User: A glutamine on one of the target's loops sits within reach of the nanobody's CDR1, CDR3 and framework alike. What surrounds it? The target is a DUF2116 family Zn-ribbon domain-containing protein from an unclassified Bacteroidota.

Target: MKERKCLECSEVIYGRSDKKFCSDQCRNTFNNRTNSISNTYIRKVNYIIRKNRKILEESLENSEKDAIRINRKKLIDKGFNFDYYTNIYKTQNNKYYYFSYEYGFTKIDDEYYTVVLRREYLNE

Starting nanobody: QVQLVESGGGLVQAGASLRLSCAASGSSSGMYTLSVGWYRQAPGKQRELVAAIDGDGDSTNYADSVKGRFTISRDRAKNMVYLQMNSLKPEDTAVYYCNFEYYDRGRFRNSWGQGTQVTVSS

The predicted pose of the binder on its target:
Amino acid sequence: MKERKCLECSEVIYGRSDKKFCSDQCRNTFNNRTNSISNTYIRKVNYIIRKNRKILEESLENSEKDAIRINRKKLIDKGFNFDYYTNIYKTQNNKYYYFSYEYGFTKIDDEYYTVVLRREYLNE
Amino acid sequence: QVQLVESGGGLVQAGASLRLSCAASGSSSGMYTLSVGWYRQAPGKQRELVAAIDGDGDSTNYADSVKGRFTISRDRAKNMVYLQMNSLKPEDTAVYYCNFEYYDRGRFRNSWGQGTQVTVSS
Repeated sequence: MKERKCLECSEVIYGRSDKKFCSDQCRNTFNNRTNSISNTYIRKVNYIIRKNRKILEESLENSEKDAIRINRKKLIDKGFNFDYYTNIYKTQNNKYYYFSYEYGFTKIDDEYYTVVLRREYLNE
Repeated sequence: QVQLVESGGGLVQAGASLRLSCAASGSSSGMYTLSVGWYRQAPGKQRELVAAIDGDGDSTNYADSVKGRFTISRDRAKNMVYLQMNSLKPEDTAVYYCNFEYYDRGRFRNSWGQGTQVTVSS
């Protein structure tokens, strides 16, 4: 017969089959730690997106048009993370612009990306 | 800001060909075309995308009903977009509209033309 164990302390649980914790104390400790882990992940993702934003901002420093074509290798060398962004804009031709806040990027081909600043996001 | 004028519509027989043109004007040095699309609207129906092309590259997209018959293309020097329509069918009868989707000094915007009528008789 397989014993059921508390999710926090691993002690054997007695009683109802849906019981997950041996005590209120273990439930509270588990929930508090779980919330801290989730907040740490959220902060990690926010840091990645802010770093991406800075990389895109720097790419546009000398652009008068608020847009520039940049080699993919330059983004990689700066540590750009292509998997994280705040939102997207989809063109009528199903081309996606991925934004880290007001700065966005889109793939042109395997070697080049376009970087844009979308000022309308800066309402305030 | 960008003004569009479509032309090339008309009355043709089924099986015929027609080429629509869309001339864009009023662009500025800071403008950047994201994509161009051709749409159509038949009486009593909603406007639907027929064909689209990227502003930067040559990537295209077509509605299933027109694949293999219609071709979208650009002449960037003349600021023109074309829709070559081959093997026309009565169900292609509609008003055809051009839409430029563009980036202008931090804003993503769309401009529509007035439309051009295409009528295909059986």

Model: That is Gln92, next to Asn93 and a set of strands carrying aromatic and aliphatic side chains, with charged residues around the edges. Numbering runs sequentially along each chain, without an antibody scheme. All structures and binding effects here are computed and would need experiments to confirm them.

User: Each round alters the nanobody and is compared with the reference, the best design so far. What does Asn61 to Ser do in CDR2?

Model: Asn61 makes a backbone hydrogen bond with the target's Asn93. With the swap, predicted binding is essentially unchanged. Serine also hydrogen-bonds to Asn93, so either small polar residue seems to serve. The reference keeps Asn61.

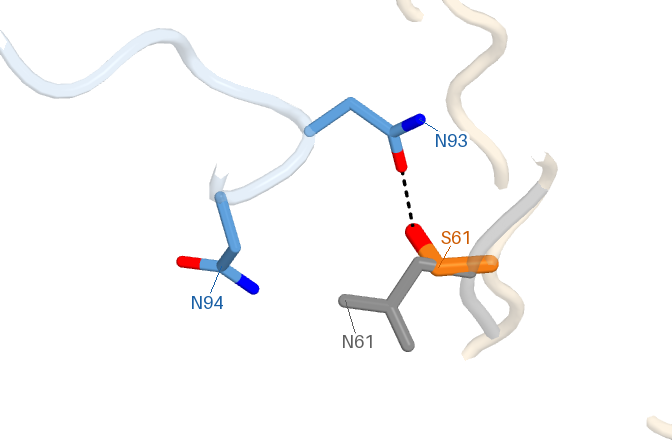
Asn61 to Ser near the target's Asn93 and Asn94, with the old side chain gray, the new one orange and target residues blue. Here and below, any dashes link polar atoms that lie close in one sampled model; a bond that most other predictions lack is treated as absent in the text.

User: What about Asp58 to Arg in CDR2, with Asn110 to Ser in CDR3?

Model: Neither original residue has a steady target contact. Predicted binding is improved, and this becomes the reference. Arg58 forms salt bridges with the target's Asp109 and Glu111 and rests on Tyr112, despite the like charge of Arg69 nearby. Ser110 hydrogen-bonds to the target's Gln92. A positive charge plausibly suits that acidic patch, but the pose also shifts, and neither swap can take sole credit.

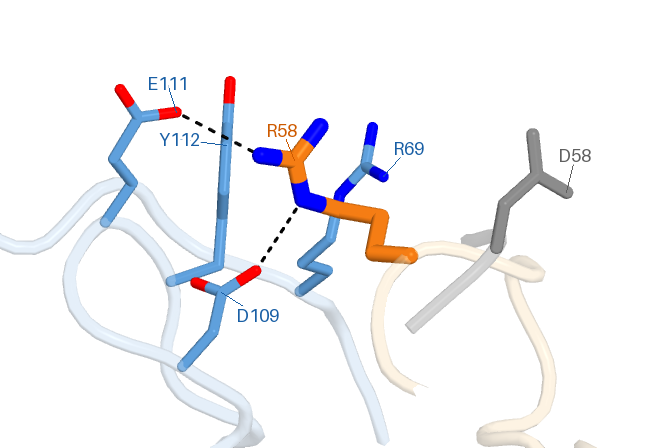
Asp58 to Arg among the target's Arg69, Asp109, Glu111 and Tyr112, with the old binder laid onto the new pose.

User: And Gly30 to Ser in CDR1?

Model: Gly30 only grazes the target's Lys65. The predicted effect is strongly negative. Serine grazes it too, while the binder's Gly106 loses a backbone hydrogen bond to the target's Asp66. The local contacts do not explain so large a drop; perhaps the loop needs glycine's flexibility.

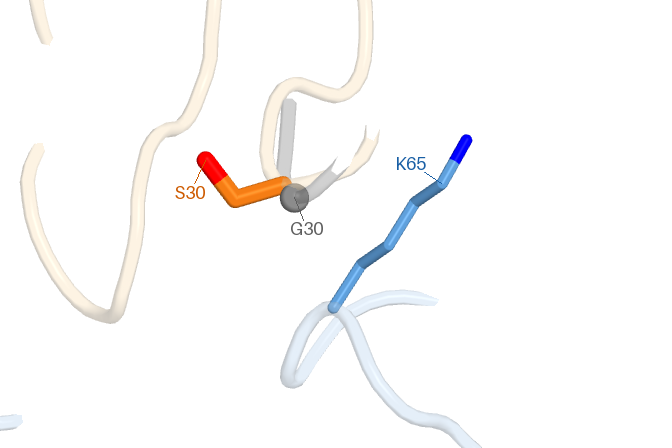
Gly30 to Ser beside the target's Lys65.

User: Suppose Ser59 goes to Arg in CDR2, and Asn99 to Thr in CDR3.

Model: Ser59 lies against the target's Ile108, and Asn99 hydrogen-bonds to its Asn93. The pair is expected to hurt. Both replacements make only glancing contact with those partners, and either loss could be responsible.

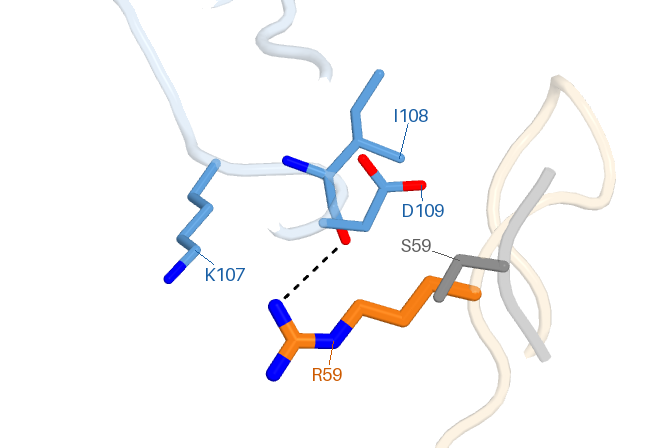
Ser59 to Arg near the target's Lys107, Ile108 and Asp109.

User: How does Arg58 to His fare alone?

Model: Arg58 pairs with the target's Asp109 and Glu111 and leans on Tyr112. The variant is expected to be a weaker binder. Histidine keeps the Tyr112 contact but neither salt bridge. It is shorter and mostly uncharged, which suggests that arginine's reach and charge matter.

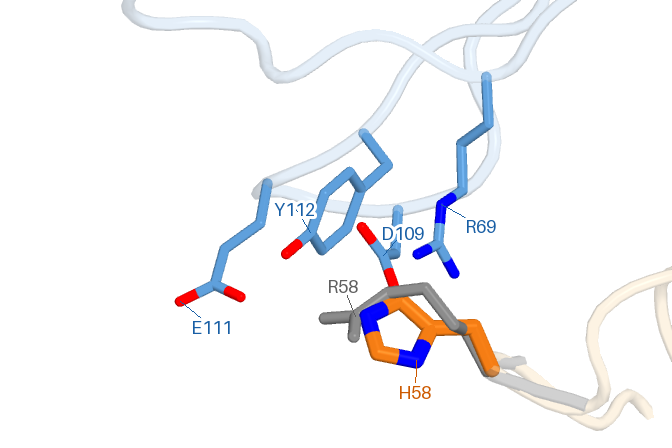
Arg58 to His with the target's Arg69, Asp109, Glu111 and Tyr112.

User: In CDR3, what about Gly106 to Gln with Phe108 to Met?

Model: Gly106 uses its backbone to bond with the target's Asp66 and Arg119. Phe108 nestles among the target's Tyr89, Thr91, Tyr97, Phe99 and Arg118. Together, the swaps are predicted to diminish binding sharply. Gln106 keeps those backbone bonds, but Met108 gives up Thr91, Tyr97 and Phe99, and the pose moves. Losing a ring from this aromatic cluster is a likely cause, though the glycine may matter too.

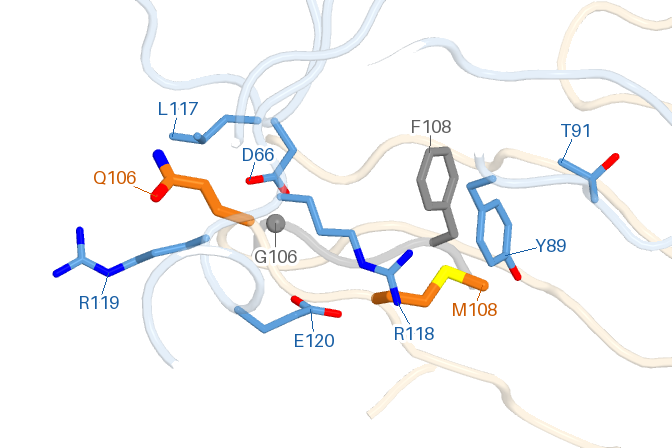
Phe108 to Met and Gly106 to Gln, with the target's Asp66, Tyr89, Thr91, Arg118 and Arg119.

User: And Phe108 to Ile with Ser110 to His?

Model: Phe108 occupies that same cluster, while Ser110 hydrogen-bonds to the target's Gln92. Predicted binding is greatly reduced. Ile108 retains only the target's Tyr89 and Arg118, His110 loses the hydrogen bond and just brushes Tyr89, and the pose shifts. Like methionine, isoleucine seems unable to cover what a flat ring does, although neither is tested alone.

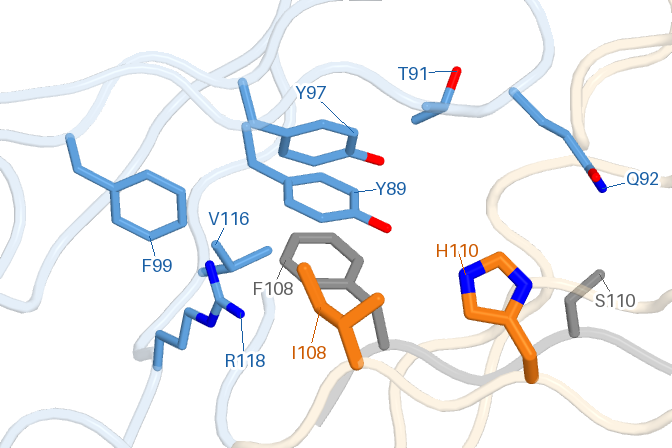
Phe108 to Ile and Ser110 to His, with the target's Tyr89, Gln92, Tyr97, Phe99 and Arg118.

User: What happens with Tyr103 to Phe, also in CDR3?

Model: Tyr103 rests on the target's Asp66, Ala67, Val116 and Leu117, and hydrogen-bonds to the backbone of Leu117 and Arg118. Removing its hydroxyl is predicted to boost binding, so Phe103 is carried forward. The ring keeps its packing and adds Arg118, while the binder's Glu101 gains a hydrogen bond to the target's Gln92 backbone. The hydroxyl's bonds may not have repaid the cost of taking it out of water.

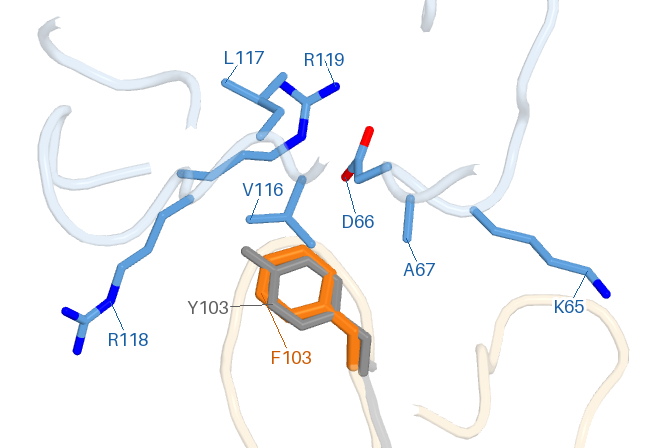
Tyr103 to Phe against the target's Asp66, Ala67, Val116, Leu117 and Arg118.

User: How about Phe103 to Leu with Arg107 to Tyr?

Model: Phe103 has the packing just described, and Arg107, in the same loop, hydrogen-bonds to the backbone of the target's Glu124. The predicted effect is about neutral, and the reference stands. Leu103 reaches only the target's Asp66 and Val116, but Tyr107 settles against Glu120 and the binder's Phe108 picks up Val116. Those gains may offset the losses.

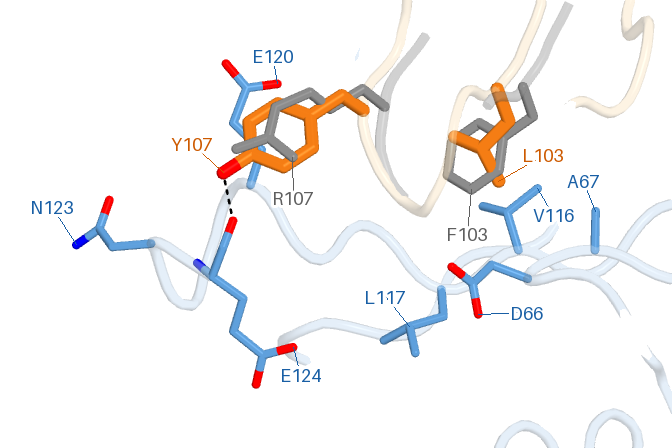
Phe103 to Leu and Arg107 to Tyr, with the target's Asp66, Val116, Glu120 and Glu124.

User: What if Ser29 to Asp in CDR1 accompanies Arg58 to His?

Model: Ser29 skims the target's Lys65. Arg58 holds its salt bridges and lies along the target's Ile108, Asp109 and Tyr112. This design is expected to be a much weaker binder. Neither replacement makes a steady contact, and the binder's Ser59 loses the target's Ile108. Histidine was already unfavorable alone, and Asp29 may add to the cost.

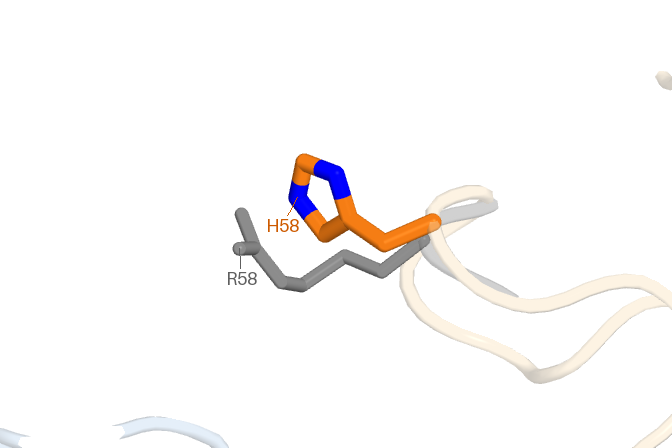
Arg58 to His, with the old binder laid onto the new pose and no target residue close enough to draw.

User: And Ser35 to Thr in CDR1, with Phe103 to Ile?

Model: Ser35 hydrogen-bonds to the target's Asn93, and Phe103 spans the patch around its Ala67 and Val116. The swaps are expected to hurt considerably. Thr35 touches Asn93 without the hydrogen bond, and Ile103 keeps only Val116. Both side chains branch close to the backbone, which may fit poorly, but their effects cannot be separated.

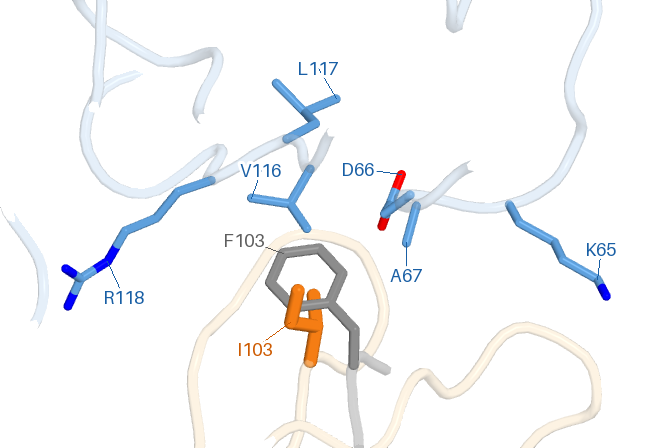
Phe103 to Ile near the target's Asp66, Ala67, Val116, Leu117 and Arg118.

User: What about Tyr32 to Lys in CDR1, with Ser110 to Asn?

Model: Tyr32 lies on the target's Lys65, Ala67 and Ile68 and hydrogen-bonds to the backbone of Arg69. Ser110 bonds to the target's Gln92. The predicted effect is positive, and both swaps enter the reference. Lys32 still covers Ala67 and Ile68, presumably with its hydrocarbon stem. Asn110, the starting residue restored, sits against Gln92, which also gains contacts from the binder's framework Tyr39 and Trp112. A closer fit around that glutamine may explain the gain, though neither swap is isolated.

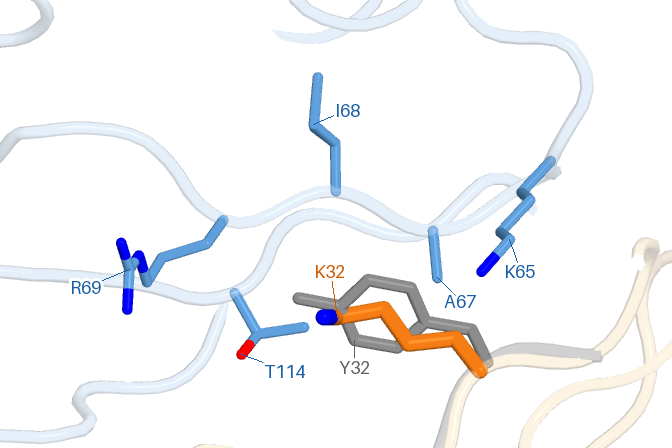
Tyr32 to Lys near the target's Lys65, Ala67, Ile68 and Arg69.

User: How do Ser35 to Gln and Arg107 to Lys compare?

Model: Ser35 packs against and hydrogen-bonds to the target's Asn93, while Arg107 now only brushes its Glu120 and Glu124. Predicted binding is reduced. Gln35 hardly meets Asn93, Lys107 grazes Glu120, and the binder's Tyr39 loses its bonds to the target's Gln92. The longer glutamine may unsettle that region, though the lysine could contribute.

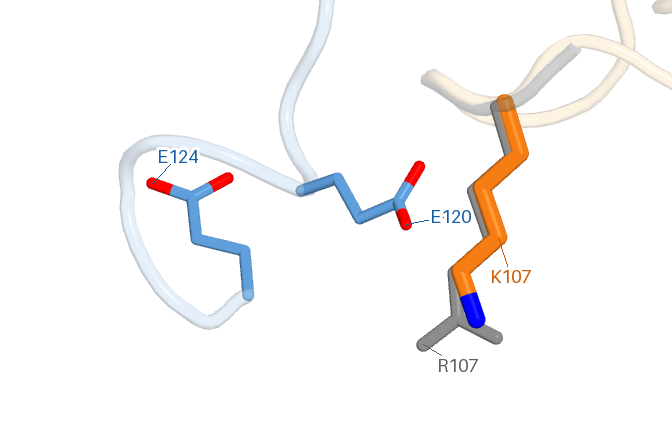
Arg107 to Lys near the target's Glu120 and Glu124.

User: And Ser35 to Ala with Asn99 to Leu?

Model: Ser35 has its bond to the target's Asn93, and Asn99 lightly touches Gln92 and Asn93. This combination is predicted to diminish binding. Alanine cannot make the side-chain hydrogen bond. Leu99 packs against Gln92, but the binder's Asn110 stops doing so. Nonpolar groups may be poor partners for this amide-rich loop.

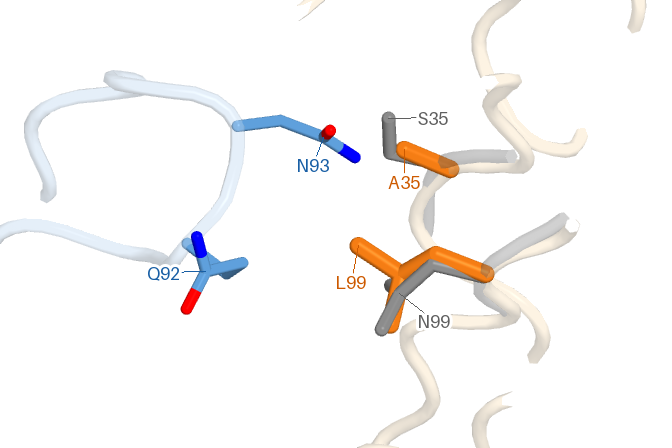
Asn99 to Leu and Ser35 to Ala beside the target's Gln92 and Asn93.

User: What does Phe103 to Lys do alone?

Model: Phe103 covers the target's Asp66, Ala67, Val116, Leu117 and Arg118. With lysine, predicted binding is sharply reduced. It touches Asp66 and bonds to the Leu117 backbone, but forms no salt bridge and abandons the other packing. A charged, flexible chain appears ill suited to this partly hydrophobic patch.

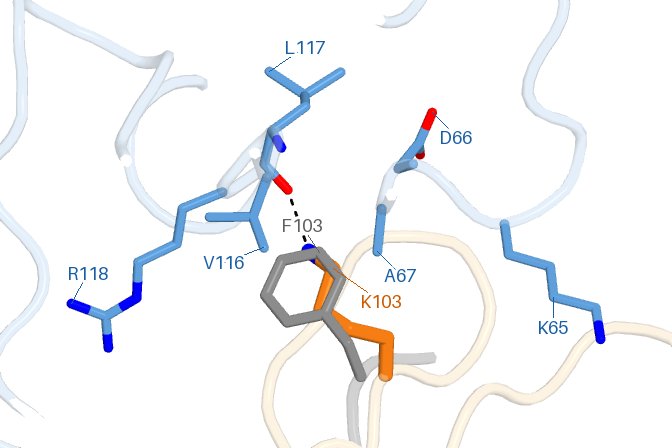
Phe103 to Lys with the target's Asp66, Ala67, Val116, Leu117 and Arg118.

User: What about Ser29 to Asp with Ser35 to Tyr?

Model: Ser29 is at the fringe of the target's Lys65, and Ser35 bonds to its Asn93. The predicted effect is negative. Asp29 forms no salt bridge with the lysine. Tyr35 leans on Asn93 without hydrogen bonding, and the binder's Tyr39 again loses the target's Gln92, possibly through crowding. Either swap may contribute.

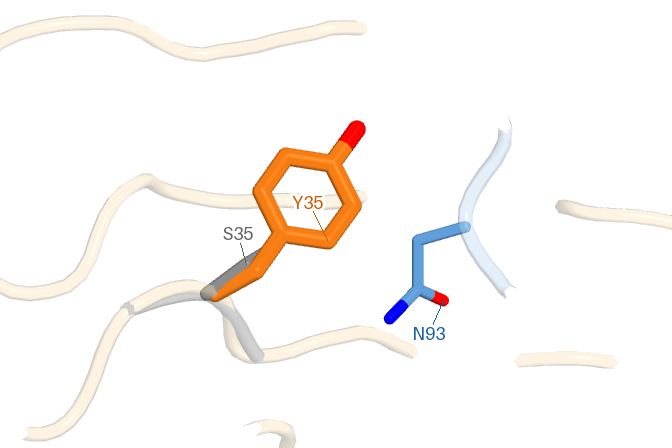
Ser35 to Tyr beside the target's Asn93.

User: Which design comes out best, and what does this target want?

Model: The best carries Tyr32 to Lys, Asp58 to Arg and Tyr103 to Phe. It is expected to be a much stronger binder than the start, and its interface is modelled with confidence.

Final nanobody: QVQLVESGGGLVQAGASLRLSCAASGSSSGMKTLSVGWYRQAPGKQRELVAAIDGDGRSTNYADSVKGRFTISRDRAKNMVYLQMNSLKPEDTAVYYCNFEYFDRGRFRNSWGQGTQVTVSS

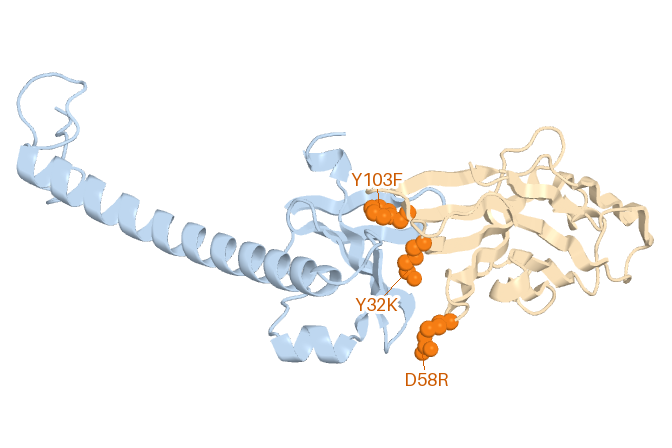
The whole final complex, with the target pale blue, the binder pale orange and side chains that differ from the start as orange spheres.

The predictions favor phenylalanine at binder position 103, over the target's Ala67, Val116 and Leu117, and a long positive side chain at 58, reaching its Asp109 and Glu111. They also support keeping the binder's Phe108 against the target's Tyr89, Tyr97 and Phe99, though that evidence comes from paired swaps.

Around the target's Gln92 and Asn93, they favor a polar network from the binder's Ser35, Tyr39, Glu101 and Asn110. Every design replacing Ser35 fares worse, although each has a second swap. The binder's Lys32 suits the target's Ala67 and Ile68, and its Gly106 supplies backbone bonds to Asp66, Arg119 and Glu120.

On the binder, the predictions argue most clearly against lysine at 103, histidine at 58 and serine in place of Gly30, and more tentatively against losing the ring at 108 or the small hydroxyl side chain at 35.